The target is alginate lyase 2 from Eurotiales, or possibly one domain of it: MTVELTVPEADDGDYGTVIGQVFSAEYSKPVVELYYKPSGDIYMGVEQTTTGGDTDFNLVGNIPEGTKFTYELGYSNDVLSFSLNGGTKQTFDTSQLGYPDSYFKVGDYNQGTNDYSKVDINSITIVHE

The starting binder is a 67-residue miniprotein: MSRLTVTRAEPDPSGRPRLAVLDDRGRVIAVLDPDSEAEVTVAGVRYRVRYHDPRGRPSWIEFRRLR

Predicted structure:
Amino acid sequence: MTVELTVPEADDGDYGTVIGQVFSAEYSKPVVELYYKPSGDIYMGVEQTTTGGDTDFNLVGNIPEGTKFTYELGYSNDVLSFSLNGGTKQTFDTSQLGYPDSYFKVGDYNQGTNDYSKVDINSITIVHE
Amino acid sequence: MSRLTVTRAEPDPSGRPRLAVLDDRGRVIAVLDPDSEAEVTVAGVRYRVRYHDPRGRPSWIEFRRLR
């Protein structure tokens, strides 16, 4: 999944706003959450369990708030991957989850009660082999 | 290879946002209202695209390959 977007305002949570996910169709929980912080730091939050509550956070880049960027989030041939602005693809192991049948989510997702985050999505492209 | 694109469509007459689902040739093959879904086929691959936009909450889009 390739997404072109801007984050004018991120959520004030520990890792900010979720701007993309790989979501398990098998146990109805995330495989990975892509976080965007107010600092512009981007984290891949890889879930360690099928029940939640154990997330491995990986710093994968920085894009200042209000700067347009593109990310690619992939889950193909049991390989979880991320790239930023067409840069080097980083890969993540999901063997602890049993390589679940999964689908993509994209948008502006937070669980706080604070002011709304703002995510401006220009386009979403899904490619399937 | 199957390629699906989602972008903004013209709002409905009441000003509510909508999404355009495009095939690999850039043709609009579905338009999604808030809180709606469509099943589409692109290059032999079936997808379910779900647009979730409850007023006063963050919005998101789901993409699921169908068999």

The site centers on two target strands, Tyr103 to Val106 and Ile121 to His128, and their neighboring loops. The binder's first strand pairs with the latter through backbone hydrogen bonds, and its sixth strand with the former. Residues numbered above 67 always belong to the target.

Nothing here is measured: every structure and every effect on binding is a model's prediction. Each design makes replacements in the reference, the best binder so far, which stays in place unless beaten.

The binder's Glu62 rests against Tyr103 and Lys105, while Phe63 bonds to the Phe104 backbone and contacts Val106, Ile124 and Ile126. True or false: E62D+F63L and the starting binder are predicted to bind about equally? False; the variant is predicted to bind better and becomes the reference. Asp62 forms a salt bridge with Lys105, and Leu63 keeps the backbone bond and both isoleucines. Nearby, Trp60 gains Tyr109, Ile61 gains Ile124, and Arg64 pairs with Asp101. Smaller side chains may let the strand settle in, though neither replacement can be credited alone.

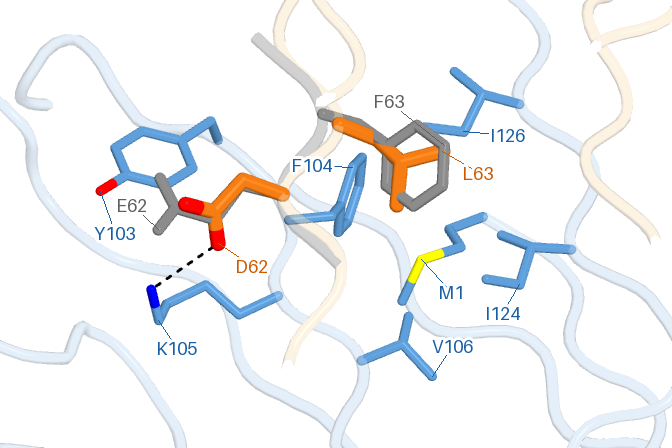
E62D+F63L beside the target's Tyr103, Lys105, Ile124 and Ile126, with old side chains gray, new ones orange and target residues blue. Each close-up shows one of several predicted models, with close polar atoms joined by dashes; the text counts only contacts that most of the models share.

In the binder's first strand, Ser2 and Leu4 make backbone bonds with His128 and Ile126. Is predicted binding lower or higher after S2E+L4I? Much lower. Both bonds survive, but the binder's Trp60 loses the target's Val18, Gln21 and Lys105. Glu2 may be repelled by nearby Glu129, though the contacts do not single out a cause.

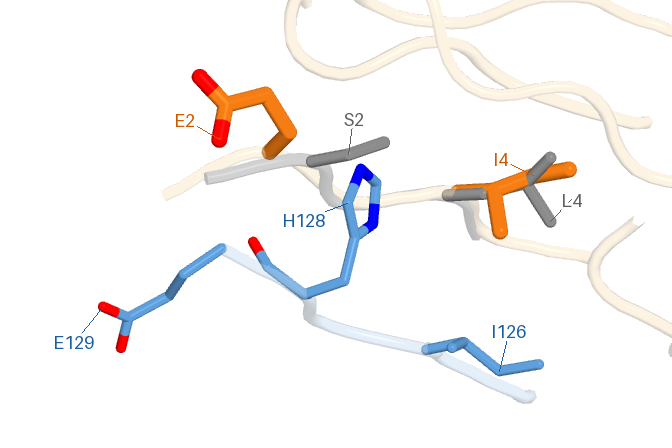
S2E+L4I with the target's Ile126, His128 and Glu129.

The binder's Arg57 sits in a loop, with no consistent target contact. Which direction does modelled binding move with R57P? It stays about flat. Pro57 only grazes Asp108 and Ser117, and Arg8 trades its salt bridge with Asp120 for a hydrogen bond to Asn122. In this reference, the arginine at 57 apparently has little to lose.

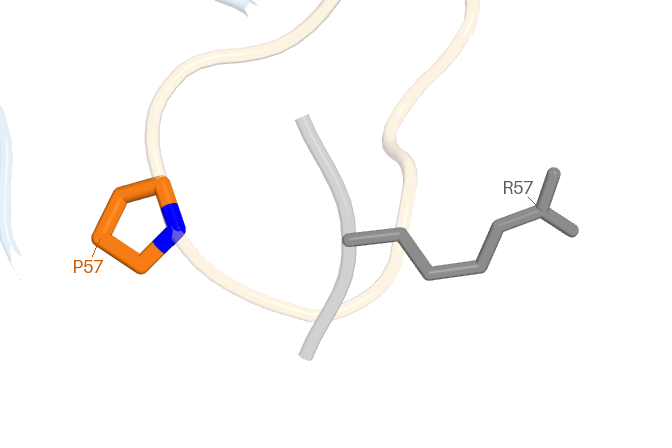
R57P, with the old binder laid onto the new pose and no target residue near enough to draw.

Arg64, in the binder's sixth strand, pairs with Asp101 and lies against Tyr103. Is R64Q likely to gain or lose affinity? Probably neither; predicted affinity holds. Gln64 keeps the tyrosine contact without the salt bridge, suggesting that this charge pair adds little.

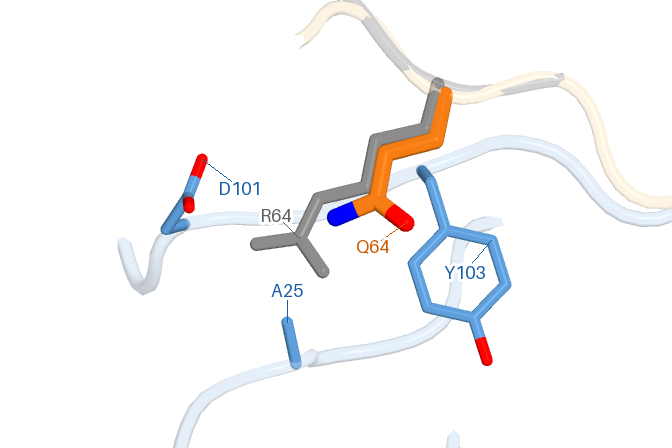
R64Q with the target's Asp101 and Tyr103.

The binder's Val6 pairs its backbone with Ile124. True or false: V6P should bind about as well as the reference? False; it is predicted to bind far worse, and no reliable bound structure emerges. Proline has no amide hydrogen to donate and restricts the backbone, so it probably disrupts the strand pairing.

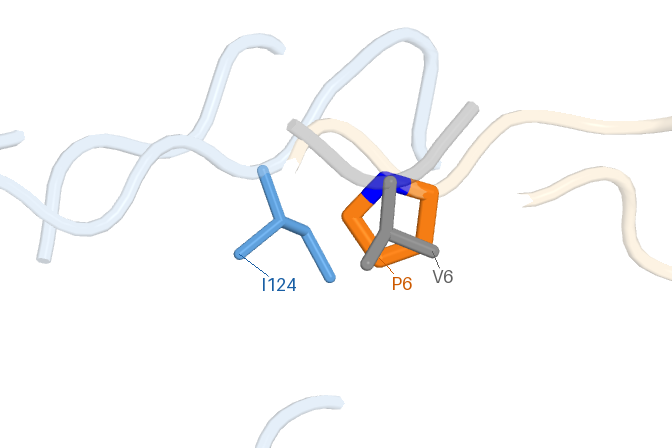
V6P with the target's Ile124.

The binder's Tyr47, in its fifth strand, brushes Ile126 and His128. Leu63 contacts Ile124 and Ile126, and Arg64 meets Asp101 and Tyr103. Is computed binding lower or higher after Y47L+L63V+R64M? Lower. Leu47 lies against His128 and Met64 keeps Tyr103, but Val63 no longer reaches Ile124, and the salt bridges to Asp101 and Lys105 disappear. Since R64Q gives up Asp101 harmlessly, the shorter valine and the lost Lys105 pairing are likelier causes.

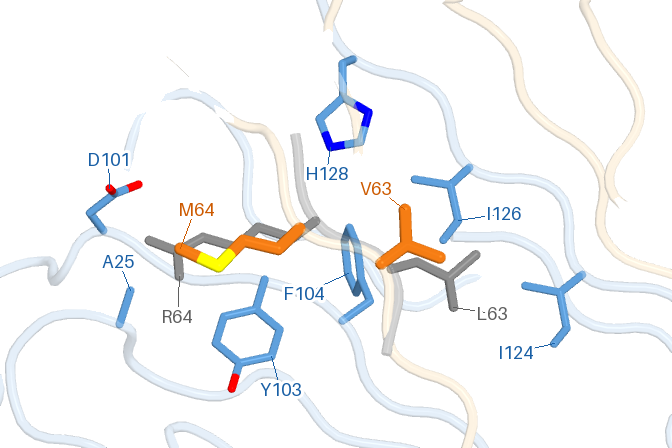
L63V+R64M with the target's Asp101, Tyr103, Ile124 and Ile126.

The binder's Ser2 bonds to the His128 backbone, while Arg8, further along the strand, pairs with Asp120 and bonds to the Ile121 backbone. Which way does predicted binding move with S2W+R8K? Sharply downward. Trp2 keeps its backbone bond and Lys8 the salt bridge, but the Ile121 bond goes. Thr5 also loses its bond to Thr125, and Arg65 its contact with His128. A bulky indole may crowd this end of the site, although the lysine could share the blame.

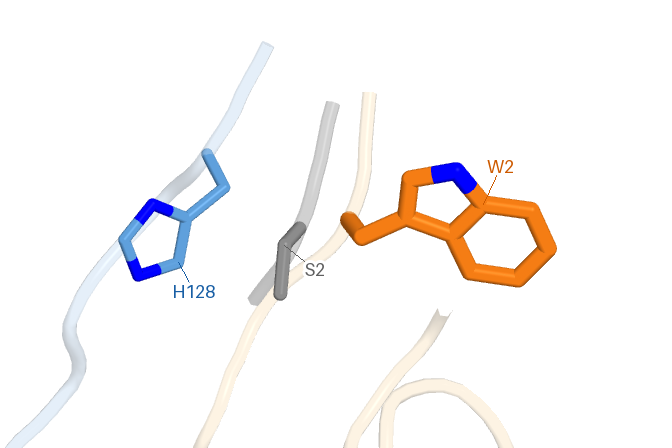
S2W with the target's His128.

Arg67, the binder's last residue, forms a salt bridge with Asp101. Should R67A gain or lose affinity? Likely neither; the prediction is essentially unchanged. Ala67 makes no lasting contact. A salt bridge from a flexible chain end is often worth little, and Arg64 is still available to Asp101.

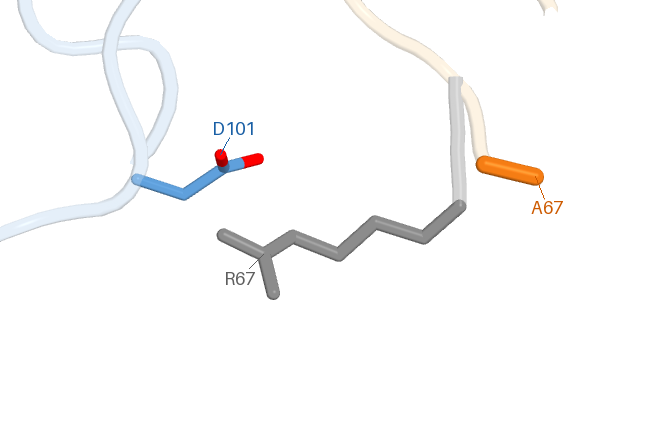
R67A with the target's Asp101.

Pro58, in the loop before the binder's sixth strand, leans on Tyr109. True or false: P58E and the reference are expected to bind about equally? False; the variant is predicted to bind better and becomes the reference. Glu58 keeps Tyr109, while neighboring Arg57 now lies against Asn110 and hydrogen-bonds to its backbone. Arg8 loses Asp120. Removing the proline ring plausibly frees the loop to reach the target, so the benefit may be largely indirect.

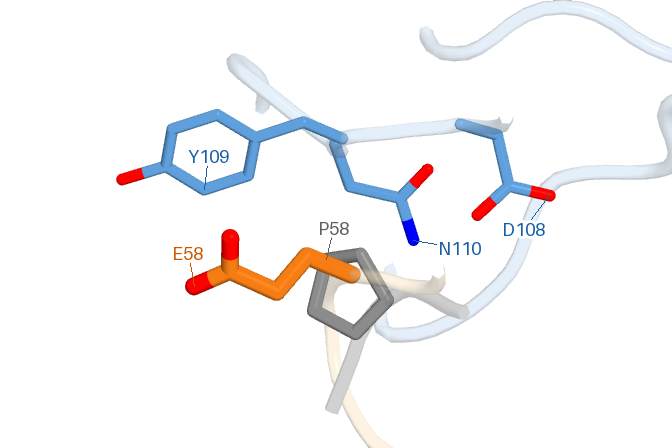
P58E with the target's Asp108, Tyr109 and Asn110.

The binder's Ser2 and Tyr47 both meet His128, the serine through its backbone and the tyrosine through packing and a hydrogen bond. Is modelled binding lower or higher after S2N+Y47F? Far lower. Asn2 adds contacts with His128, but Phe47, lacking the hydroxyl, loses the hydrogen bond and only skims the histidine and Ile126. That loss may matter, as may enlarging residue 2; extra contacts alone evidently guarantee nothing.

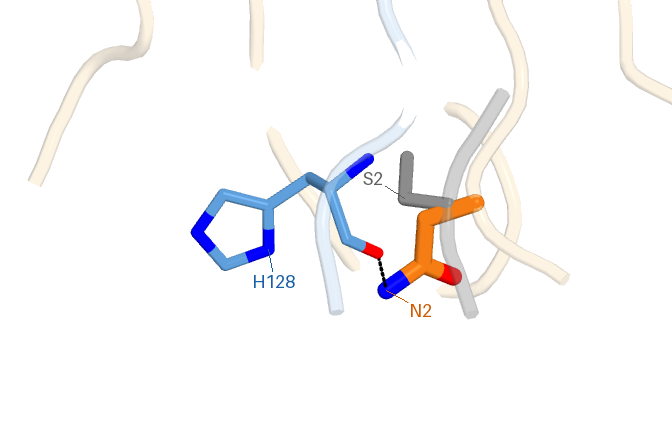
S2N with the target's His128.

The binder's Thr5 hydrogen-bonds to Thr125, Arg8 to Ile121 and Asn122, and Glu58 rests on Tyr109. In which direction does computed binding go with T5Q+R8Y+E58I? Steeply downward. Gln5 and Tyr8 exchange their hydrogen bonds for packing on Ser123 and Ile121. Ile58 leaves Tyr109, Arg57 loses its bonds to the Asn110 backbone, and Tyr47 its bond to His128. Branched isoleucine may distort the loop, but the effects cannot be separated.

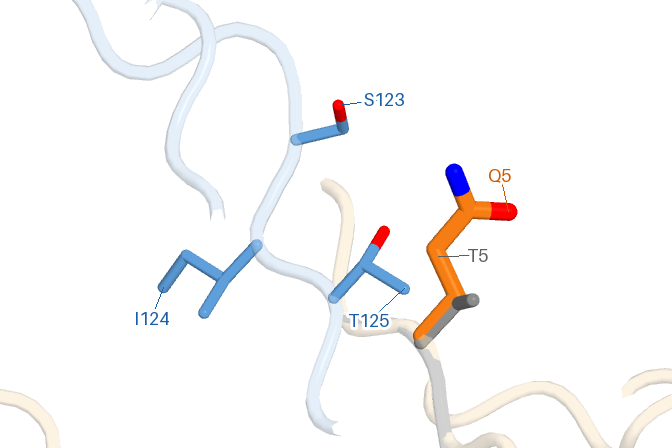
T5Q with the target's Ser123, Ile124 and Thr125.

The binder's Met1 touches Val127, Arg8 bonds to Ile121 and Asn122, and Ser14 sits in a loop with no regular target contact. Is M1L+R8P+S14D likely to gain or lose affinity? It is predicted to gain, and becomes the reference. Leu1 contacts both Val127 and Glu129, Pro8 rests on Asn122, and Asp14 remains unengaged. Arg65 gains a bond to the Glu129 backbone, while Thr5 loses Thr125. Leucine may fit the chain end better, and proline may be tolerated here because it lies beyond the paired stretch containing Val6. No single replacement can claim the gain.

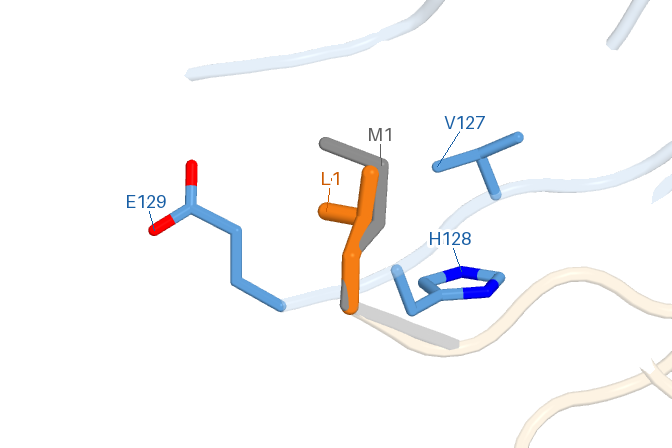
M1L with the target's Val127, His128 and Glu129.

The binder's Leu1 contacts Val127 and Glu129, Asp62 meets Tyr103 and pairs with Lys105, and Arg65 touches His128 and bonds to Glu129. True or false: L1E+D62M+R65N should roughly match the reference? False; its predicted binding is much weaker. Glu1 puts a negative charge near Glu129, Met62 abandons Lys105, and Asn65 loses the Glu129 bond. Tyr47 also leaves His128. Charge repulsion and the lost polar contacts could all contribute.

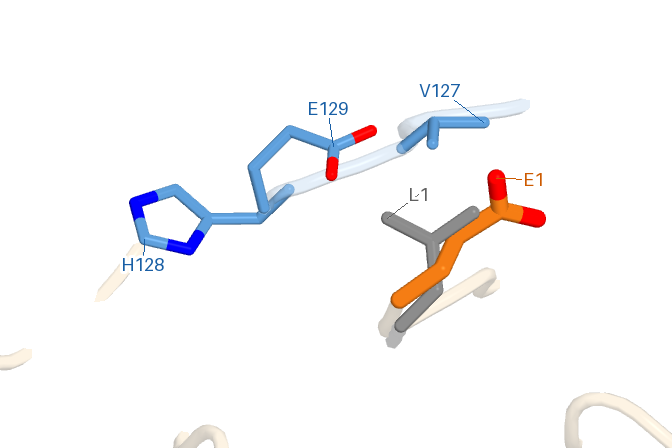
L1E with the target's Val127, His128 and Glu129.

The binder's Leu4 pairs with the Ile126 backbone. Arg57 by now bonds to Asn110 and the backbones of Gly112 and Asn114, and forms a salt bridge with Asp115. Is predicted binding lower or higher after L4M+R57H? Considerably lower. Met4 keeps its backbone bond, but His57 merely brushes Asp108 and Asn110, and Trp60 loses the target's Val18 and Ile19. Shorter and mostly uncharged, histidine probably cannot sustain the arginine's network, which was absent when R57P proved harmless. Met4 may contribute too.

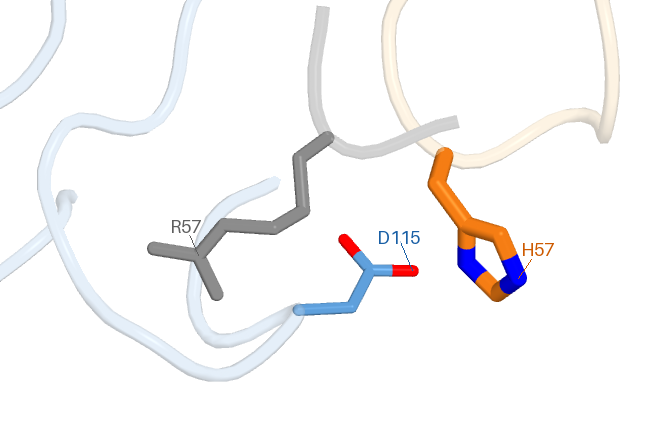
R57H near the target's Asp115, with the old binder laid onto the new pose.

The binder's Arg57 engages the loop from Asn110 to Asp115, and Leu63 contacts Ile124 and Ile126. Which direction does modelled binding take with R57K+L63V? Far downward. Lys57 retains only the backbone bond with Asn110, and Val63 again misses Ile124. Lysine has the charge but lacks arginine's broad array of hydrogen-bond donors, which may be what this loop needs. Valine features in an earlier decline as well, so both replacements are suspect.

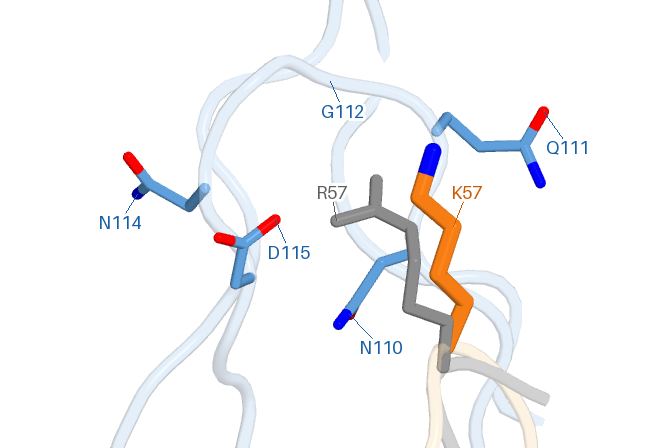
R57K with the target's Asn110, Gly112, Asn114 and Asp115.

The binder's Glu58 lies against Tyr109. Is E58Y likely to gain or lose affinity? It is predicted to lose a great deal. Tyr58 leaves Tyr109 and scarcely reaches Asp108, Arg57 loses its backbone pairing and packing with Asn110, and Tyr47 loses its His128 bond. As with isoleucine, a bulky, more hydrophobic side chain seems to unseat the loop.

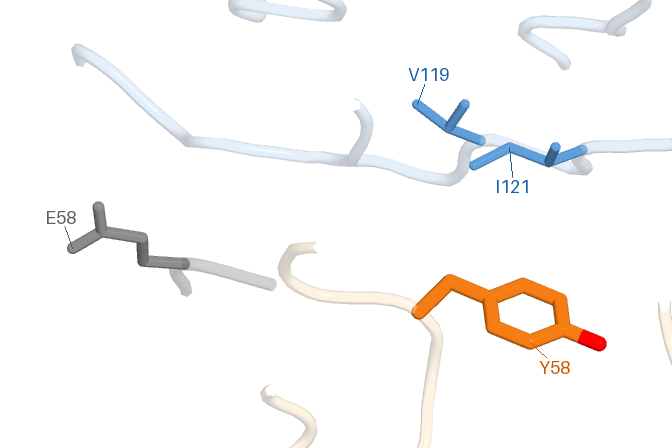
E58Y near the target's Val119 and Ile121, with the old binder laid onto the new pose.

The binder's Ser2 pairs with the His128 backbone. True or false: S2E on its own is expected to bind about like the reference? False; it is predicted to bind far worse. Glu2 keeps the bond and adds packing, but Arg65 loses both His128 and Glu129. Repulsion from Glu129 is possible, yet designs with neutral Trp2 or Asn2 also fare badly, alongside other replacements. Limited room would fit all these cases, though the contacts do not establish it.

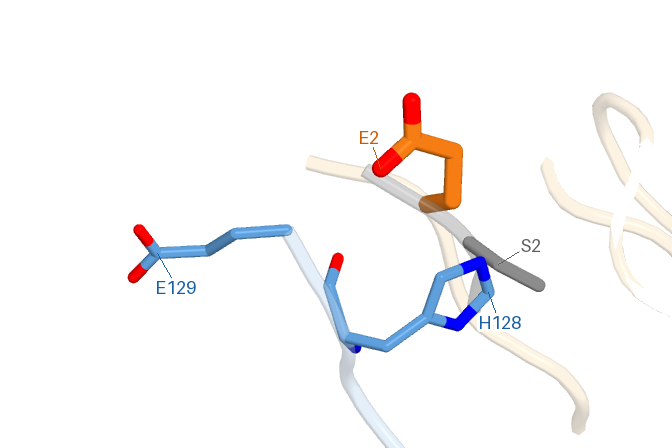
S2E with the target's His128 and Glu129.

The best design overall carries M1L+R8P+S14D+P58E+E62D+F63L. It has a confidently modelled interface and is predicted to bind far better than the starting binder: LSRLTVTPAEPDPDGRPRLAVLDDRGRVIAVLDPDSEAEVTVAGVRYRVRYHDPRGRESWIDLRRLR

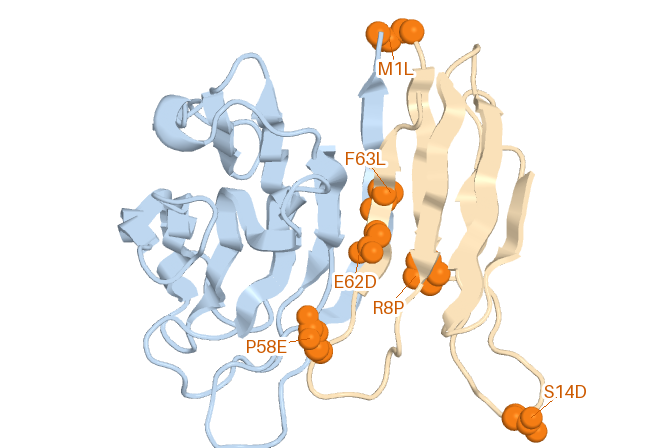
The final complex, with the target pale blue, the binder pale orange and side chains that differ from the start shown as orange spheres.

For this target, the predictions favor backbone pairing along both strands: binder positions 2, 4 and 6 with His128, Ile126 and Ile124, and positions 59, 61 and 63 with Asp108, Val106 and Phe104. They favor a small serine at 2 and disfavor proline at 6. Hydrophobic side chains accompany that pairing, with Leu1 on Val127, Ile61 on Ile124, and Leu63 long enough to span Ile124 and Ile126. Trp60, never itself replaced, covers the target's Val18 to Gln21 and Lys105 to Tyr109.

The favored polar groups are aspartate at 62 for Lys105, tyrosine at 47 for His128, arginine at 65 for the Glu129 backbone, and arginine at 57 for the Asn110 to Asp115 loop, apparently positioned by glutamate at 58. Much of this rests on combined replacements. Either salt bridge to Asp101 looks dispensable on its own. The predictions argue against acidic residues near Glu129, larger side chains at 2, bulky hydrophobic ones at 58, valine at 63, and lysine or histidine in place of an engaged Arg57.